The target is the DNA-directed RNA polymerase subunit Rpo4 from Nanoarchaeota.

Target sequence: MEIGEKKIISLGYTREILKKIKEKRDLSYIEERTLKYIDSVYKLSQDKEEKILNKLNEINIKDELKIQILTLLPKNEEELRAILYTNTLAKEDMEKILNIIKDV

Starting nanobody, numbered sequentially along the chain: EVQLQESGGGLVQAGGSLRLSCAASGRTLLILIMGWFRQAPGKEREFVAEIAVKGGETYYADSVKGRFTISRDNAKNTVYLQMNSLKPEDTAVYYCAARVIDPGLTWYWGQGTQVTVSS

Modelled complex:
Amino acid sequence: MEIGEKKIISLGYTREILKKIKEKRDLSYIEERTLKYIDSVYKLSQDKEEKILNKLNEINIKDELKIQILTLLPKNEEELRAILYTNTLAKEDMEKILNIIKDV
Amino acid sequence: EVQLQESGGGLVQAGGSLRLSCAASGRTLLILIMGWFRQAPGKEREFVAEIAVKGGETYYADSVKGRFTISRDNAKNTVYLQMNSLKPEDTAVYYCAARVIDPGLTWYWGQGTQVTVSS
Repeated sequence: MEIGEKKIISLGYTREILKKIKEKRDLSYIEERTLKYIDSVYKLSQDKEEKILNKLNEINIKDELKIQILTLLPKNEEELRAILYTNTLAKEDMEKILNIIKDV
Repeated sequence: EVQLQESGGGLVQAGGSLRLSCAASGRTLLILIMGWFRQAPGKEREFVAEIAVKGGETYYADSVKGRFTISRDNAKNTVYLQMNSLKPEDTAVYYCAARVIDPGLTWYWGQGTQVTVSS
């Protein structure tokens, strides 16, 4: 579902690329550490990631923020504001994001 | 955008100790791993140590195992490198590094701090 005009490269996508490379050759030290670290911090399945991303695409936010939200899964407004940093977002859109994440 | 500022470098005699610090600022929530690399003149930058922000797992280059210890102050977004039993071959510019959540998973770098170990 990340097909079309927009491509968002999540940690989940990076993990799948590294796994495909590993099928063909040994991973470098850096690649193995990357894969191990992604496995420890990125919890979403491909199906859940796709559903969340489809809903996030209806909100006018930068692709980088979508990736960060997918990875960090903010539980409340305080956590989401930390991810947004200097980016502004209407309160209604913040509530939508938090509701989308709550279903996970 | 993440900014890293190192401190604690200097001149020390062989066998001595030195403690480096690195403070992270900016979008620190994005940081997955903090660590240290070093570069001696005419050589490639090499990995020294890293610590995962979540869980605190550490990893070290073989050349420094047992002599260097990386730690993190979670409340201050600061990592430390305790360097003991220093040798002349430890002489290098030490760079703080952070790996952040972005598509590249690349390292962000500080400006470096000089460590010189005299014999």

All structures and binding outcomes described here are computed, and none has been measured experimentally.

## Candidate 1: Y59K and P103Y

Together, Y59K and P103Y are predicted to be deleterious. In the starting binder, Tyr59 of CDR2 lies against target Tyr29 and Arg33, while Pro103 of CDR3 meets target Ile9. The candidate cannot be placed reliably on the target, and the effects of its two substitutions cannot be separated.

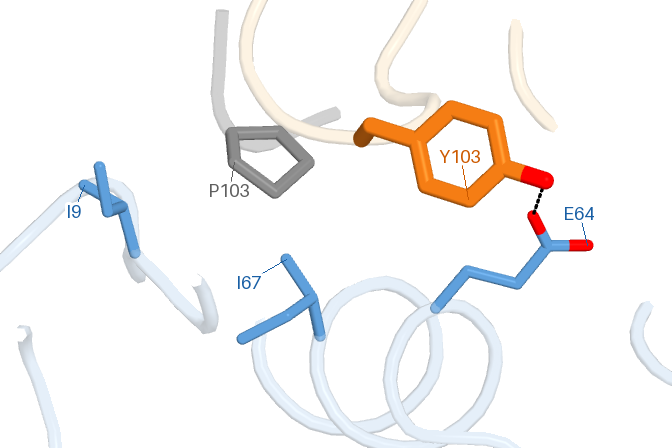
P103Y near target Ile9, Glu64 and Ile67, with the old side chain gray, the new one orange and target residues blue. In every panel, a dashed line is a polar contact in that particular model; the text counts only contacts that most of the models share.

## Candidate 2: I101S

With I101S, predicted affinity is lower. Binder Ile101 in CDR3 rests against target Gln68, Thr71 and Leu72, whereas the serine variant has no dependable binding mode. A small, polar side chain probably cannot cover this helical surface as isoleucine does.

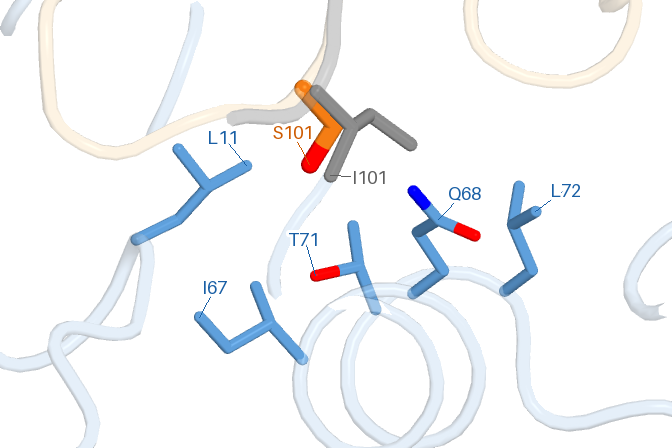
I101S laid onto the parent's pose, beside target Gln68, Thr71 and Leu72.

## Candidate 3: L29W and E50Q

The combination of L29W and E50Q is predicted to be damaging. Binder Leu29 in CDR1 contacts target Leu72, Ala82 and Ile83, and binder Glu50 forms a salt bridge with target Arg33. Tryptophan may crowd the first site, and glutamine removes the charge at the second, but the modelled complex is too uncertain to confirm either explanation.

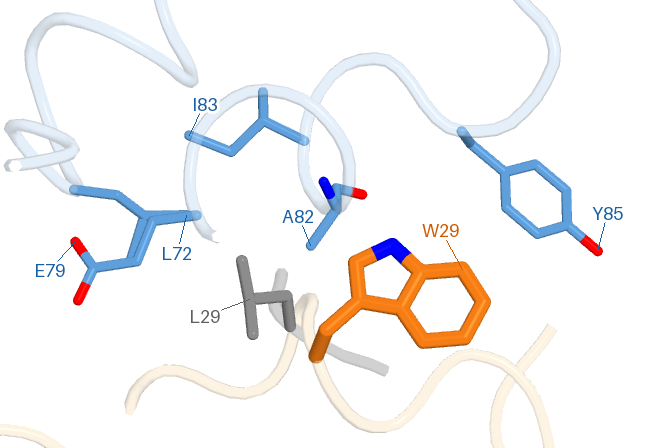
L29W beside target Leu72, Ala82 and Ile83.

## Candidate 4: L29Y and L105G

Pairing L29Y with L105G lowers predicted affinity. Tyrosine puts another large ring at binder position 29, while glycine removes the leucine side chain that meets target Leu11 and Ile38. No reliable pose emerges, so crowding, lost hydrophobic contact or both could be responsible.

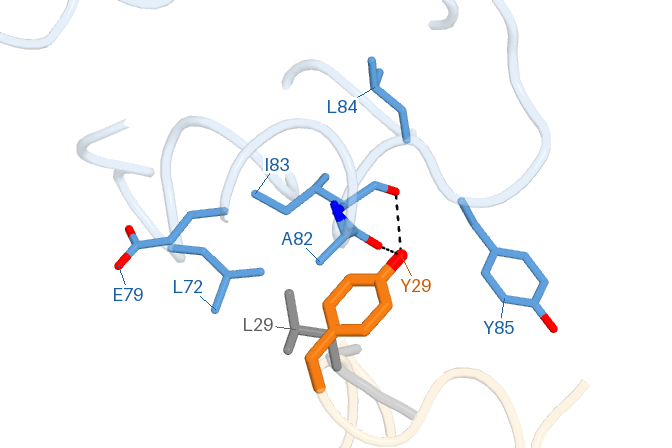
L29Y beside target Leu72, Ala82, Ile83 and Tyr85.

## Candidate 5: L29A and P103G

Together, L29A and P103G are predicted to be strongly advantageous, and this candidate becomes the parent sequence. Binder Ala29 keeps only the contact with target Ala82. Binder Gly103 exchanges proline's packing against target Ile9 for a light brush with target residues 7 to 9 and Glu64.

Elsewhere, binder Leu32 gains contact with target Thr71, binder Ile101 reaches target Ile67, and the backbone of binder Asp102 hydrogen-bonds to target Gln68, although binder Glu57 loses its salt bridge to target Lys36. The smaller residues may let both loops settle more closely, but neither can be credited alone.

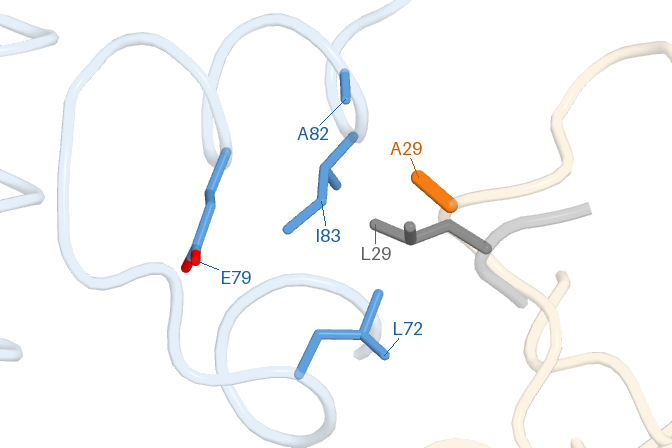
L29A beside target Leu72, Ala82 and Ile83.

## Candidate 6: D102G

The substitution D102G is predicted to be strongly deleterious. Binder Asp102 bonds through its backbone to target Gln68, but also lies near the like charge of target Glu64. Glycine would relieve that repulsion, yet the variant has no well-defined placement. It creates three consecutive glycines in CDR3, which may leave the loop too flexible.

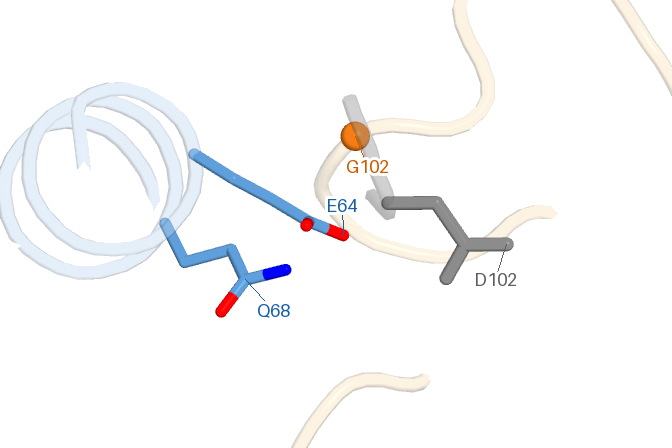
D102G laid onto the parent's pose, near target Glu64 and Gln68.

## Candidate 7: G26H and I33V

With G26H and I33V, both in CDR1, predicted affinity is much lower. In the parent sequence, Gly26 only grazes target Tyr85, and Ile33 leans on target Tyr37. Histidine could restrict the loop's backbone, and valine could weaken packing against the aromatic ring. The candidate's position is too uncertain to distinguish these possibilities.

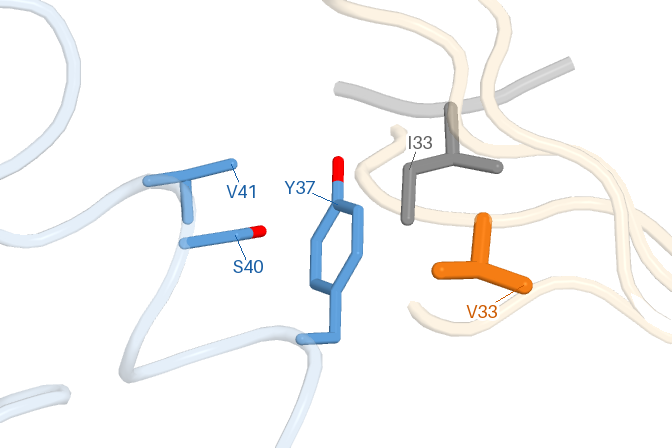
I33V beside target Tyr37, Ser40 and Val41.

## Candidate 8: L30I

L30I is predicted to be beneficial and is carried forward. Both leucine and isoleucine at this CDR1 position contact target Gln68, while the backbone hydrogen bond from binder Asp102 to that glutamine disappears. Branching closer to the backbone may suit the loop's shape, but the contacts themselves do not explain the gain.

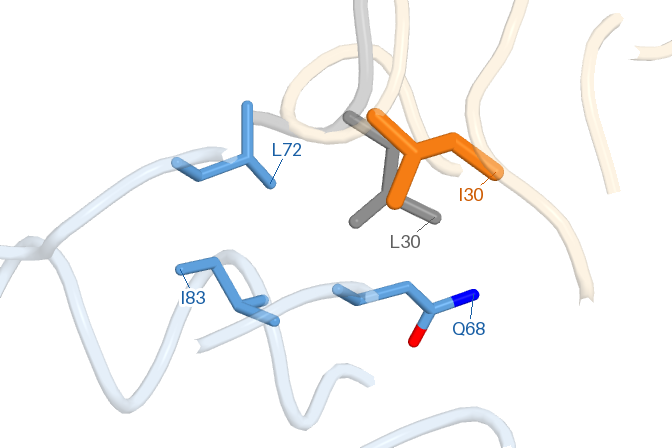
L30I beside target Gln68, Leu72 and Ile83.

## Candidate 9: D102G

In the new parent sequence, D102G is predicted to be highly damaging. Binder Asp102 now forms a salt bridge with target Lys6, which glycine cannot make, and the variant again lacks a credible pose. Because the penalty recurs although aspartate's contacts differ, a role in shaping the loop seems plausible.

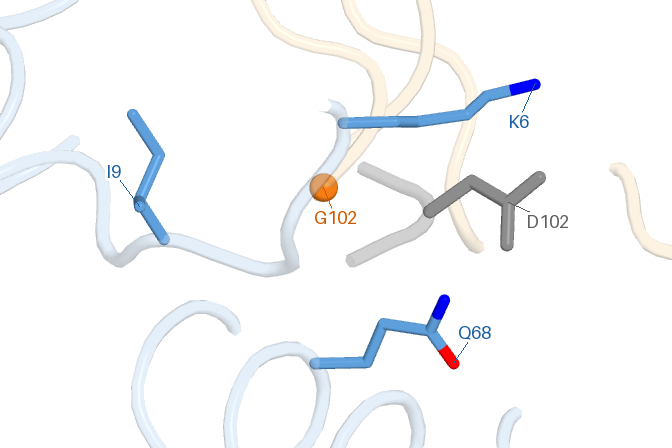
D102G near target Lys6, Ile9 and Gln68.

## Candidate 10: I101V

I101V gives a much lower predicted affinity. Binder Ile101 contacts target Ile67, Gln68, Thr71 and Leu72, and its backbone hydrogen-bonds to that glutamine. Valine retains all of this except the contact with target Ile67, while binder Ile30 loses its packing against target Gln68. Even one carbon less appears to compromise the fit against this helix.

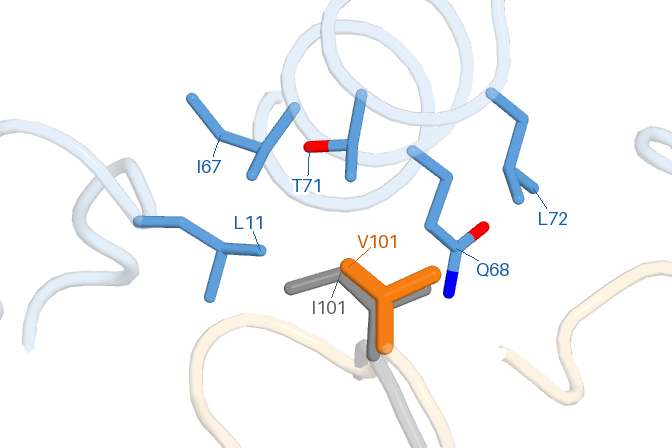
I101V among target Ile67, Gln68, Thr71 and Leu72.

## Candidate 11: K54R and I101V

Combining K54R with I101V is predicted to be strongly deleterious. Binder Lys54 in CDR2 has no stable target contact, whereas arginine lies against target Leu72 and hydrogen-bonds to its backbone. Binder Val101 keeps its packing partners but loses the backbone bond to target Gln68.

The binder also loses the Leu32 contact with target Thr71, the Asp102 salt bridge to target Lys6, and a hydrogen bond joining the backbone of Gly103 to that of target Ile9. The new arginine contacts apparently do not compensate.

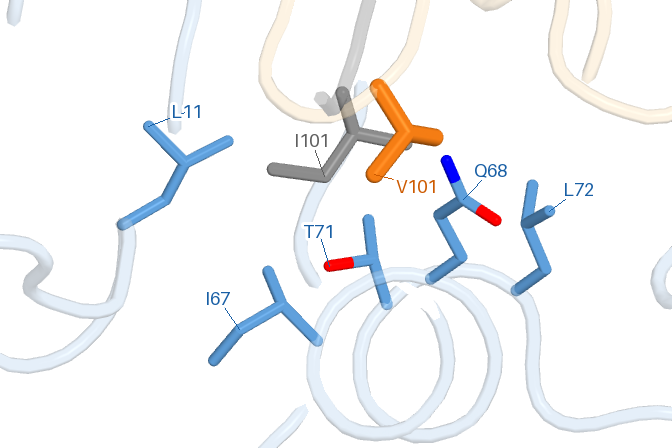
I101V beside target Leu11, Ile67, Gln68, Thr71 and Leu72.

## Candidate 12: K54R

On its own, K54R lowers predicted affinity. Binder Arg54 again gains packing against target Leu72 and a hydrogen bond to its backbone, where lysine had no lasting partner. These contacts do not account for the result, which shows that an added interaction need not improve a design.

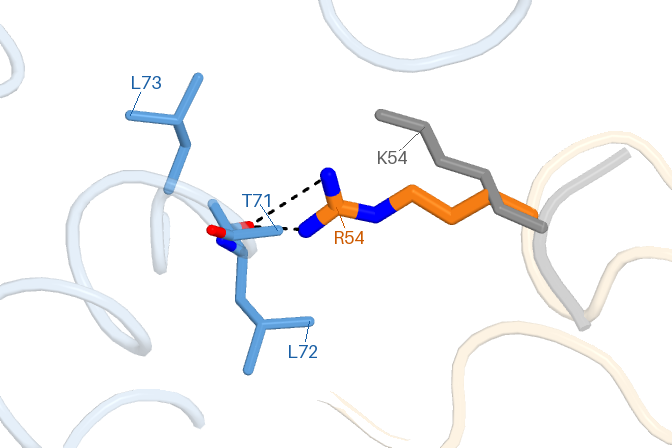
K54R near target Thr71, Leu72 and Leu73.

## Candidate 13: K54R and D102G

K54R with D102G is predicted to be highly damaging. Binder Arg54 now only skims target Tyr37 and Leu72, and binder Gly102 replaces the salt bridge to target Lys6 with glancing contacts along target residues 7 to 9.

Binder Arg27 gains a salt bridge to target Glu64, and binder Ala52 meets target Tyr37. However, binder Leu32, Phe37 and Phe47 lose their respective contacts with target Thr71, Ile30 and Tyr29. Such scattered changes suggest that the whole nanobody shifts.

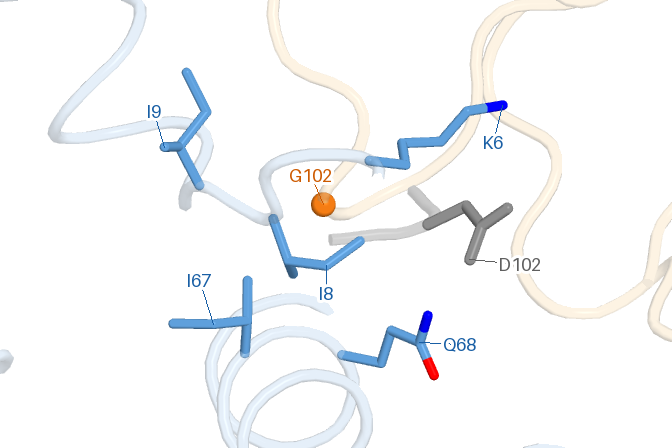
D102G near target Lys6, Ile8 and Ile9.

## Candidate 14: G104K

With G104K, predicted affinity is higher, and the substitution joins the parent sequence. Binder Gly104 scarcely reaches target Lys7 and Ile9, whereas lysine packs against that isoleucine, probably through its hydrocarbon segment. It may also restrain the loop. The salt bridge between binder Asp102 and target Lys6 is lost, suggesting that aspartate's value does not rest on that pairing alone.

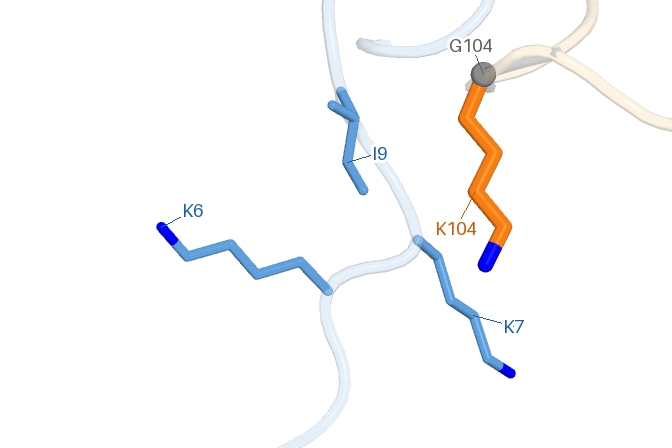
G104K beside target Lys6, Lys7 and Ile9.

## Candidate 15: A52K and I101V

The pair A52K and I101V is predicted to be strongly deleterious. Binder Ala52 in CDR2 lightly touches target Tyr37, while lysine contacts target Ser40 and hydrogen-bonds to its backbone. Binder Val101 preserves isoleucine's contacts, but further along CDR3, Gly103 and Lys104 lose their interactions with target Ile9, and Leu105 leaves target Leu11. This loosening may explain the penalty, though it cannot be assigned to either substitution.

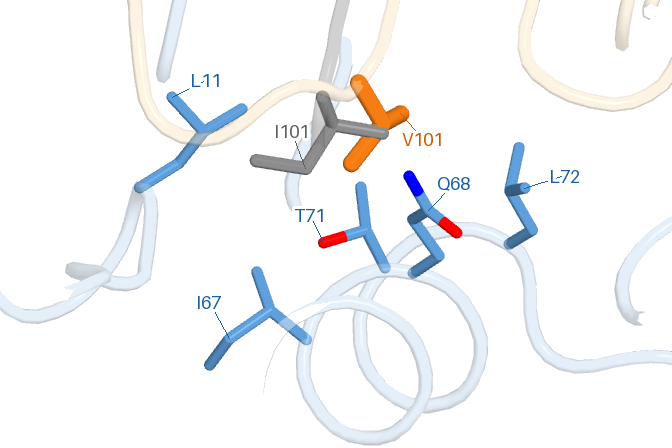
I101V near target Leu11, Ile67, Gln68, Thr71 and Leu72.

## Candidate 16: I101V

I101V alone in the current parent sequence gives a much lower predicted affinity. Valine keeps the local contacts, and binder Leu32 gains one with target Val41. Yet the binder's framework residues Phe37 and Phe47 separate from target Ile30 and Tyr29, and binder Arg99 loses its hydrogen bond to target Thr34. The losses differ among the valine variants, which suggests that isoleucine helps seat the interface as a whole.

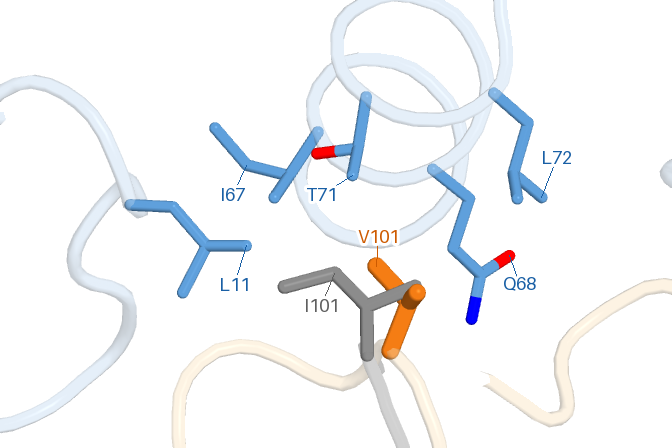
I101V with target Ile67, Gln68, Thr71 and Leu72.

## The resulting design

The best design carries L29A, L30I, P103G and G104K. Its predicted affinity is much higher than that of the starting nanobody, and its interface is modelled with confidence.

Final sequence: EVQLQESGGGLVQAGGSLRLSCAASGRTAIILIMGWFRQAPGKEREFVAEIAVKGGETYYADSVKGRFTISRDNAKNTVYLQMNSLKPEDTAVYYCAARVIDGKLTWYWGQGTQVTVSS

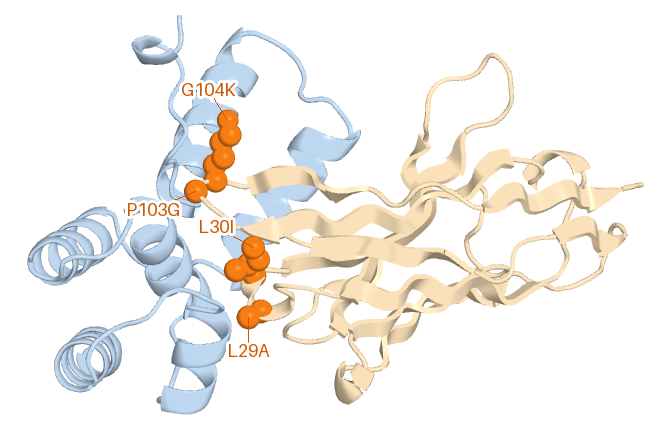
The final complex, with the target pale blue, the binder pale orange and the side chains that differ from the start as orange spheres.

The predictions favor a binder that places isoleucine at position 101, against target Ile67, Gln68, Thr71 and Leu72, and keeps aspartate at 102. The favored CDR3 continues with Gly103, bonded backbone to backbone with target Ile9, Lys104 against the same residue, and hydrophobic Leu105 on target Leu11. In CDR1, they favor branched Ile30 at target Gln68 and small Ala29 beside target Ala82 and Ile83, although L29A is tested only together with P103G.

The modelled interface also retains binder Arg27 and Arg99 as hydrogen-bond partners for target Gln68 and Thr34, aliphatic binder Leu32 and Ile33 on target Tyr37, and acidic Glu50 and aromatic Tyr59 of the binder at target Arg33. The framework phenylalanines cover target Tyr29 and Ile30. None of these supporting binder positions is tested alone.

The predictions argue against shortening binder residue 101, placing glycine at 102 or introducing arginine at 54. Less certainly, because the evidence comes from paired substitutions, they also disfavor large aromatic side chains at binder position 29.